# Nanobody substitutions against an Arabidopsis Gnk2-homologous domain

The target was a Gnk2-homologous domain from cysteine-rich repeat secretory protein 8 of Arabidopsis thaliana. The site was a helical face with neighbouring loops, where acidic side chains lay among small polar and hydrophobic ones.

Target sequence: MATFCDDRLSDNFTQTSSYKANRETLLSSLRDRSSLGTYSNATIGLSPDTVYGMFLCRGDLTKTSCSDCVKTATLEITKNNNCTSRKTALIFYEECMVRYSNVSF

Starting nanobody sequence: QVQLQESGGGLVQPGGSLRLSCAASGFTFSRATMNWVRQAPGEGREWVSSIPPFGGFTYYADSVKGRFTIARDNVKNTLYLLMDSLKSDDTAVYYCARGRYISGRDISEFDSWGQGTQVTVSS

Predicted structure:
């Protein structure tokens, strides 16, 4: 089981920025959608504070296992010191991944 | 190597409380989903509760919801189960187990186990 944040991909945002608020809305949307399928994406907010995000679960996971993994991954992003202020992050577990960015992907 | 050692079991009256502990070593405790499983006399193992890394979510079998609380201390590498309002049906050996995956509710995916601690609820 492996997790990481790669902080070399983006600049930081400030704690009070609209980007931070949009990121939280995005992560919440991904958590909600993870009970419905093994892949989803979302886009939250307007330029220049637009946040893009996605999750992907292994195709062999149950909806419950996918949801458990995405919930944990989206919480790690908000609690991991390397990720908390980054405009982009990728969290990668054995059974799912979550990504957000300020650049469309 | 991975070691899990449970403690805190014992004899308690119905309606009573116990706190179980599981001391963990030999792996990065803070990154693992940890689980409690119990086995009553003559029965199979029953998943009781799970706590993934990073806190925030805890999961319980329907039979224990509202009475049991799972917790973890990542500084002390210790898993806990606080058991309140105990009933005779809670009599079992309680095992601490490490999950292979973030979703820890599938006993067949648990890769490390303690020796267990006996809990007996009897008047």
């Amino acid at each position: 089981m492996a997790t990481f944040c790669d902080d070399r991909l983006s600049d930081n945002f400030t704690q009070t920025s609209s980007y931070k608020a949009n990121r939280e809305t995005l992560l919440s949307s991904l958590r909600d959608r993870s009970s419905l399928g093994t892949y989803s994406n979302a886009t939250i907010g307007l330029s220049p504070d637009t946040v893009y995000g996605m999750f992907l679960c292994r195709g062999d996971l149950t909806k419950t296992s996918c949801s458990d993994c995405v919930k944990t991954a989206t919480l790690e992003i908000t609690k991991n010191n390397n990720c908390t202020s980054r405009k982009t992050a990728l969290i990668f577990y054995e059974e799912c991944m979550v990504r957000y960015s300020n650049v469309s992907f | 190597q991975v070691q899990l050692q449970e403690s805190g079991g014992g004899l308690v009256q119905p309606g009573g409380s116990l706190r179980l502990s599981c001391a963990a070593s030999g792996f990065t405790f803070s990154r693992a989903t940890m689980n409690w499983v119990r086995q009553a006399p003559g029965e199979g193992r029953e998943w009781v509760s799970s706590i993934p890394p990073f806190g925030g979510f805890t999961y319980y079998a329907d039979s224990v919801k509202g009475r049991f609380t799972i917790a973890r201390d990542n500084v002390k590498n210790t898993l806990y189960l606080l058991m309140d309002s105990l009933k005779s049906d809670d009599t079992a050996v309680y095992y601490c187990a490490r999950g292979r995956y973030i979703s820890g509710r599938d006993i067949s995916e648990f890769d490390s186990w303690g020796q267990g601690t006996q809990v007996t609820v009897s008047s």

All structures and effects on binding were computed rather than measured. Residues are numbered sequentially along each chain, not by an antibody scheme.

All three binding loops of the starting nanobody met the target. In CDR1, R31 formed a salt bridge with target E76. Aromatic residues of CDR2 lay along the target helix from D68 to E76. CDR3 spanned that helix and the loop carrying target Y93, E94 and E95, with binder R100 and R105 forming salt bridges to target E94 and D68, respectively. Each variant was built from and compared with the reference, meaning the best design so far.

Variant 1. F57H in CDR2 was combined with G99A and I102F in CDR3. F57 had rested against target K71 and L75, while G99 had no steady contact. I102 had nestled among target M1, C69, T72, Y93 and E95, with a backbone hydrogen bond to E95. The prediction flagged a possible loss of affinity. The variant could not be placed reliably on the target. Phenylalanine may have crowded the space around position 102, but no substitution was tested separately.

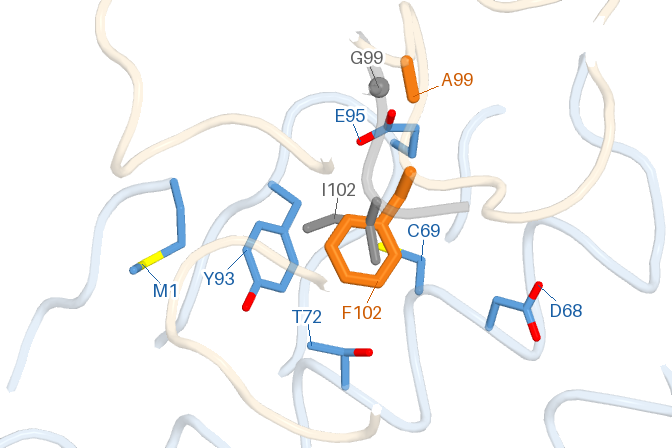
I102F and G99A near target C69, T72, Y93 and E95, with old side chains gray, new ones orange and target residues blue. These views use one predicted model apiece and draw its polar contacts as dashes; the text counts only contacts that most of the models share.

Variant 2. G104S added a small polar side chain at a CDR3 position with no lasting target contact. With this substitution, the reference was expected to remain the better binder. No dependable bound structure emerged, and lost side-chain contacts could not explain the result. Glycine permits unusual backbone angles, which the loop may have needed in this arrangement.

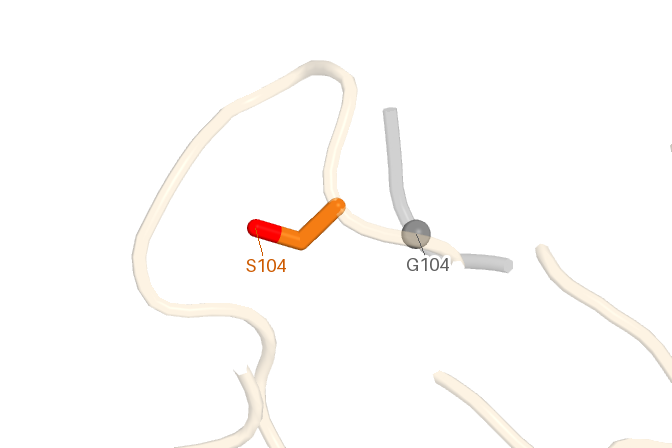
G104S, with no target residue close enough to be drawn.

Variant 3. F54R replaced the CDR2 ring that lay against target E76 with a positive side chain. Its predicted effect was reduced engagement of the target. Although arginine can pair with glutamate, the model gave no trustworthy placement to support such a bridge. The position may have depended more on nonpolar packing than on matching charges.

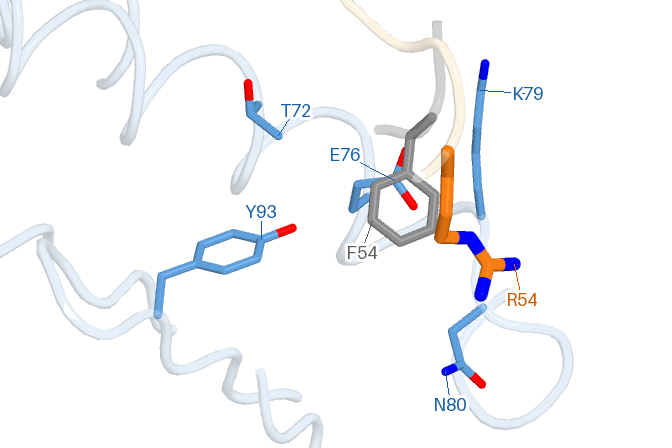
F54R beside target E76, K79 and N80.

Variant 4. F54L exchanged the same ring, again starting from its contact with target E76, for a smaller aliphatic side chain. Adding it was predicted to make binding tighter, and this variant became the reference. L54 touched target M1 and E76 and made a backbone hydrogen bond to E76. Binder P52 gained contact with target T72 and E76, and binder P53 with target Y93, while binder S103 lost its packing against target S65. Leucine probably let CDR2 settle closer to the helix while keeping a hydrophobic surface there.

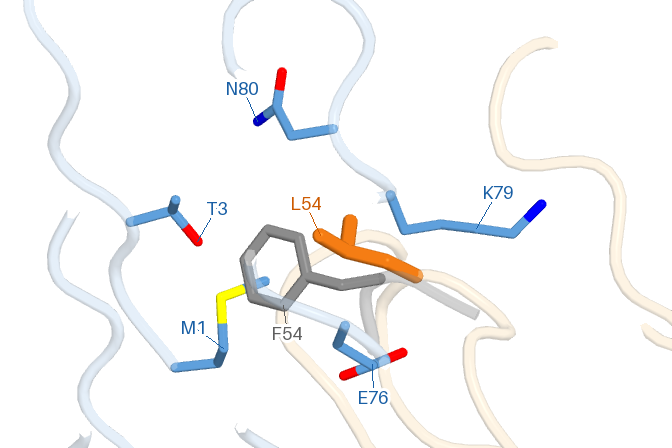
F54L near target M1, E76 and K79, with the two binders overlaid.

Variant 5. I102H put a polar ring in place of the isoleucine that contacted target C69, T72, Y93 and E95. The prediction signalled a possible large loss of affinity. No convincing complex was found. With the surrounding loops as they stood, histidine may have been unable to reproduce the snug fit of the branched hydrocarbon.

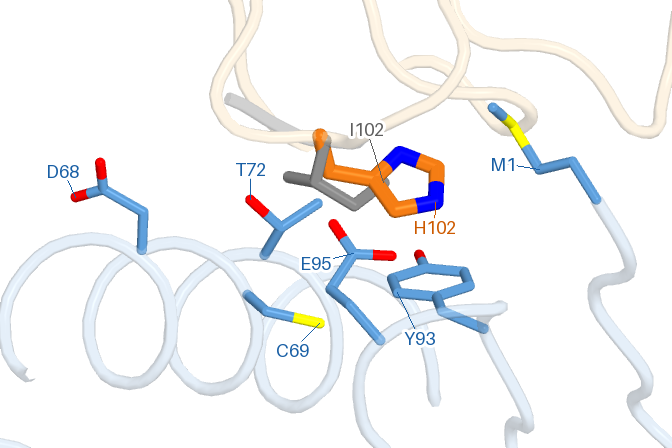
I102H among target C69, T72, Y93 and E95.

Variant 6. L54F, I102H and G104S were made together. L54 had touched target M1 and E76, I102 had sat between the helix and target Y93 and E95, and G104 had no stable partner. Against this combination, the reference was predicted to be much the better binder. The variant's position on the target was uncertain. Restoring phenylalanine may have undone the close seating of CDR2, though its share of the loss could not be separated.

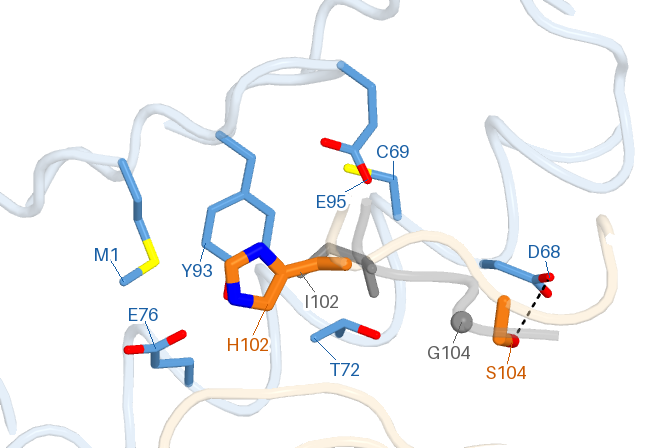
I102H and G104S with target D68, T72, Y93 and E95.

Variant 7. P52F and L54F in CDR2 accompanied I102P in CDR3. P52 had leaned on target T72 and E76, L54 on M1 and E76, and I102 on C69, T72, Y93 and E95. Modelled engagement fell far below that of the reference, with no reliable docking. Proline lacks a backbone amide hydrogen and restricts loop shape, so it might have disrupted the backbone bond to target E95. The two added rings could also have contributed.

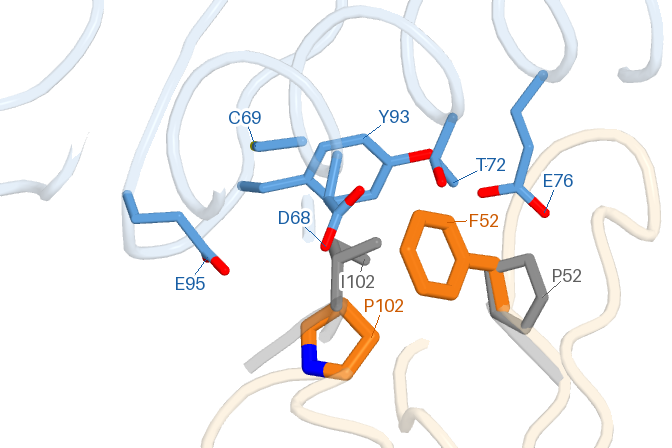
I102P and P52F overlaid on the reference pose, near target T72, E76, Y93 and E95.

Variant 8. I102K introduced a long, charged side chain where isoleucine met target C69, T72, Y93 and E95. This substitution was expected to make binding much weaker. The new contacts could not be established. Despite the acidic residues nearby, lysine may have been too long to fit, or costly to bury without a well-placed partner.

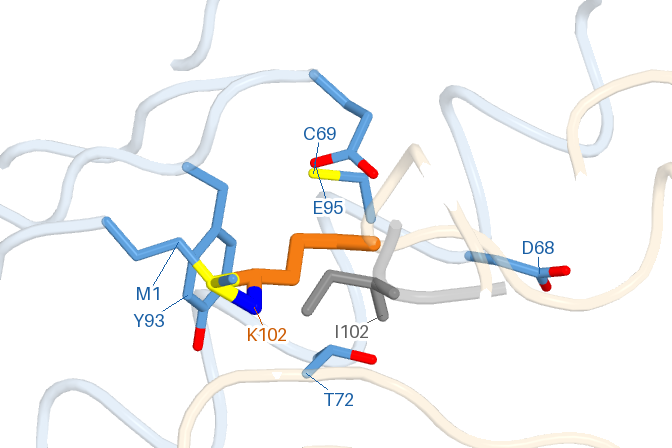
I102K near target D68, C69, T72, Y93 and E95.

Variant 9. L54D and F57E added acids to CDR2, and S103V removed a hydroxyl from CDR3. L54 had contacted target M1 and E76, F57 had covered L75, and S103 had hydrogen-bonded to D68. The set was flagged for a possible large drop in predicted affinity, and no clear binding mode remained. Repulsion from the acidic site, lost hydrophobic packing and the missing hydroxyl were all plausible causes.

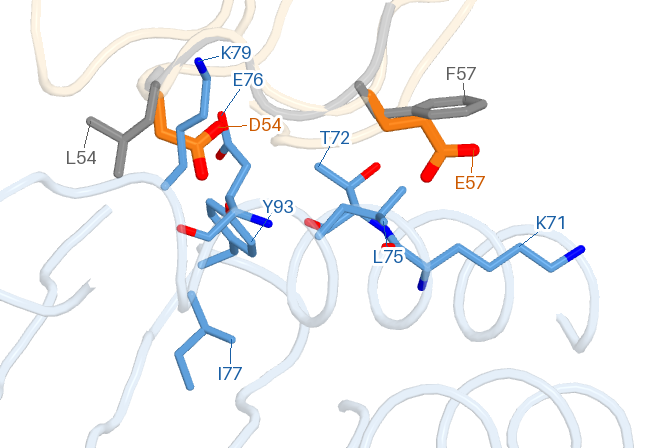
L54D and F57E overlaid on the reference pose, beside target K71, L75 and E76.

Variant 10. R31M in CDR1 joined P53N and F57I in CDR2. In the reference, binder R31 only grazed target M1, while P53 lay against M1 and Y93, and F57 against L75. With these substitutions, the variant was expected to fall far short of the reference. It had no credible placement. Changes at the two better-packed CDR2 positions seemed the likelier cause, but this was not isolated.

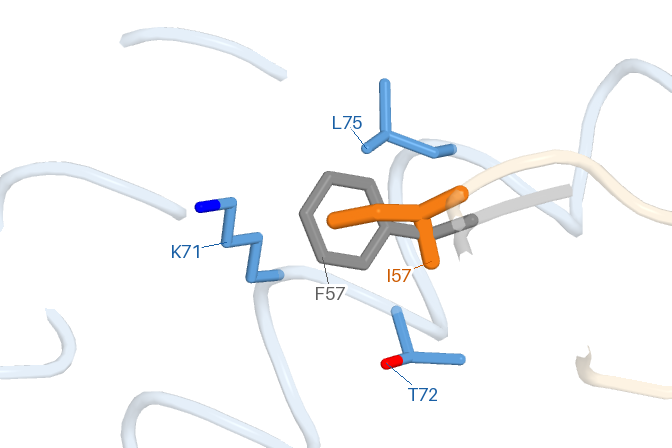
F57I beside target K71, T72 and L75.

Variant 11. P53F placed a large aromatic group where proline touched target M1 and Y93. The computed effect was sharply reduced engagement. The model did not settle on a bound arrangement. Proline's compact, rigid ring may have maintained the CDR2 turn in a space too tight for phenylalanine.

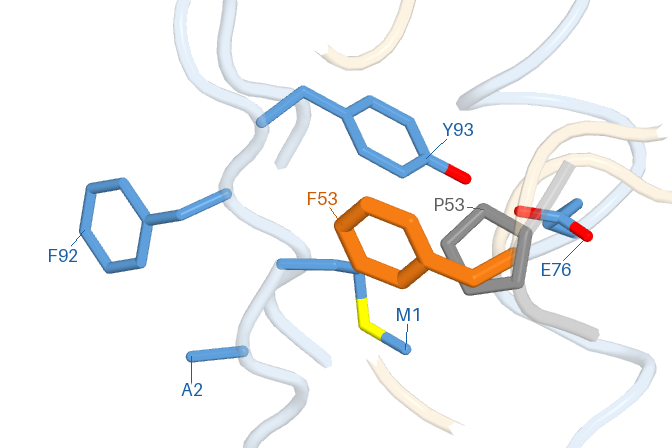
P53F overlaid on the reference pose, near target M1, F92 and Y93.

Variant 12. P53V, L54Y and G56H all altered CDR2. P53 had met target M1 and Y93, L54 had met M1 and E76, and both L54 and G56 had backbone hydrogen bonds to E76. Adding the three was predicted to weaken binding greatly. No contacts could be assigned with confidence. Their combined bulk may have kept the loop backbone away from the helix.

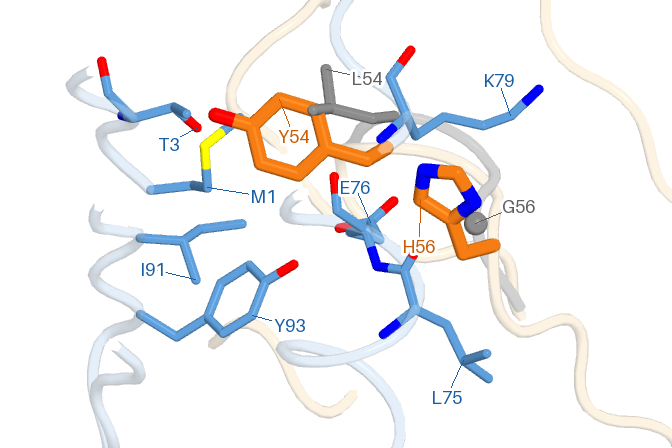
L54Y and G56H overlaid on the reference pose, near target M1, L75, E76 and Y93.

Variant 13. P52L in CDR2 was combined with I102H and G104S in CDR3. P52 had touched target T72 and E76, I102 had contacted C69, T72, Y93 and E95, and G104 had no steady partner. The prediction flagged a possible large gain in affinity, and this variant, still carrying F54L, became the reference. The nanobody shifted, bringing L52 against target D68 and K71. H102 packed against target T72 and Y93, kept the backbone bond to E95 and added a side-chain hydrogen bond to it. S104 bonded to target D68 through both backbone and side chain. Binder P53, L54 and F57 gained contacts with target T72, L75 and R31, respectively, while P53 left target Y93 and binder L54 and G55 lost their backbone bonds to target E76. I102H and G104S had fared poorly alone and together with L54F, so leucine at 52, perhaps helped by L54, probably allowed a pose in which their polar groups could reach the target's acids. P52L was never tried alone, so the gain belonged to the combination.

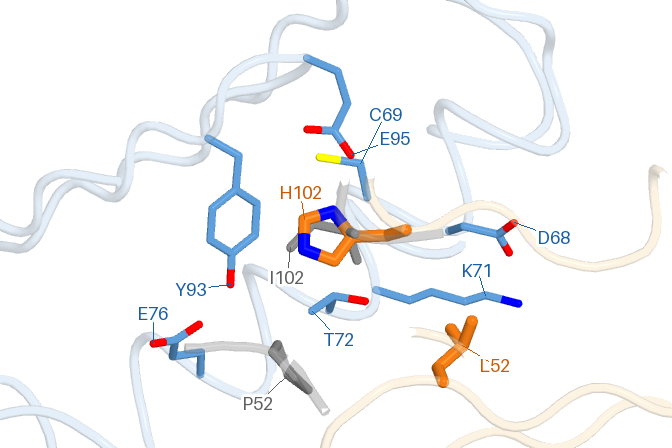
I102H and P52L with target D68, K71, T72, Y93 and E95.

Variant 14. Y101V shortened the CDR3 residue that lay across target E94 and E95 and hydrogen-bonded to R58. With valine there, the reference was predicted to remain by far the better binder. No secure placement was found. Valine probably lacked the reach to cover the target loop, and it had no hydroxyl to offer target R58.

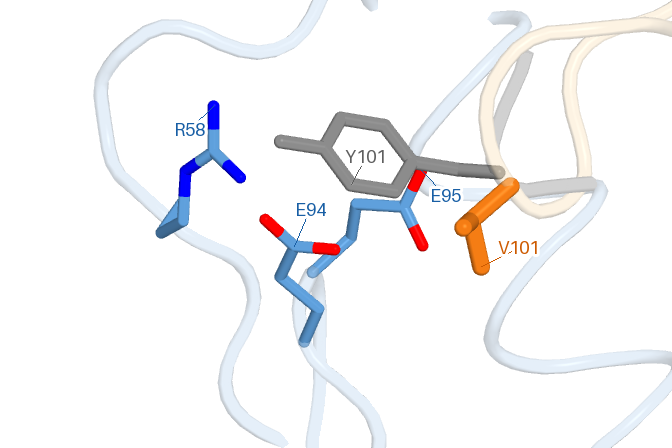
Y101V near target R58, E94 and E95.

Variant 15. Y101D replaced the same tyrosine, with its contacts to target R58, E94 and E95, by a short acid. Predicted engagement was greatly reduced, and the bound geometry was unresolved. As with valine, loss of the broad ring was a likely cause. Repulsion from the target's glutamates may also have outweighed any attraction to its arginine.

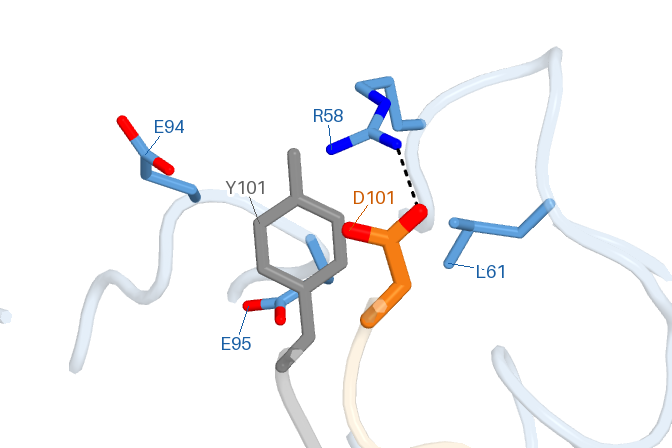
Y101D near target R58, L61, E94 and E95.

Variant 16. S104H enlarged the CDR3 serine whose backbone and hydroxyl both bonded to target D68. Adding it was expected to make binding much weaker. The model offered no well-defined complex. Histidine can form hydrogen bonds too, but its ring was probably too large for such a close approach to the helix.

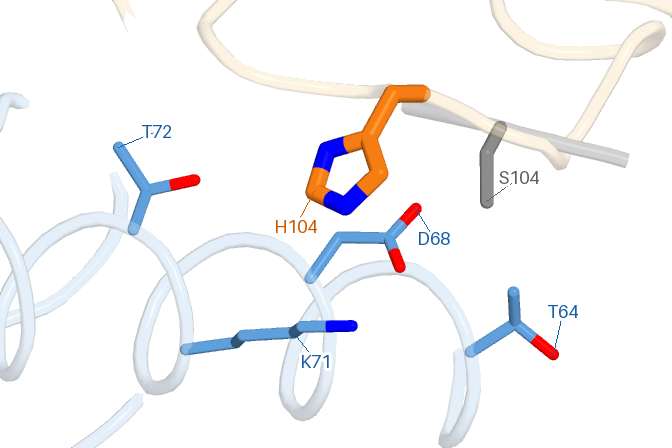
S104H beside target T64, D68, K71 and T72.

The best design overall was variant 13, carrying P52L, F54L, I102H and G104S. It was predicted to bind far better than the starting nanobody, with moderate confidence in the modelled interface.

Final nanobody sequence: QVQLQESGGGLVQPGGSLRLSCAASGFTFSRATMNWVRQAPGEGREWVSSILPLGGFTYYADSVKGRFTIARDNVKNTLYLLMDSLKSDDTAVYYCARGRYHSSRDISEFDSWGQGTQVTVSS

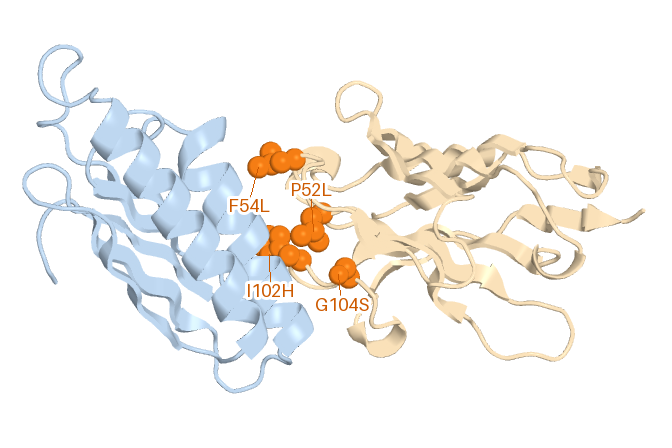
The final complex, with the target pale blue, the binder pale orange and side chains that differ from the start as orange spheres.

Against this target, the predictions favoured a CDR3 that met the acidic residues with well-placed polar groups. This meant tyrosine at 101 against target R58, E94 and E95, histidine at 102 between target T72, Y93 and E95, and a small serine at 104 bonding to target D68. Binder S103 added a hydrogen bond to target S65, and binder R105 a salt bridge to target D68. In CDR2 they favoured nonpolar packing along the helix, with leucines at 52 and 54, proline at 53 and phenylalanine at 57, supported by a hydrogen bond from binder Y59 to target K71.

The predictions disfavoured replacing packing residues at 54, 101 or 102 with charged ones, even near an opposite charge. They also disfavoured shrinking Y101 or putting bulky rings at 53 or 104. H102 and S104 were favoured only alongside L52 and L54, so those residues are best carried forward as a set.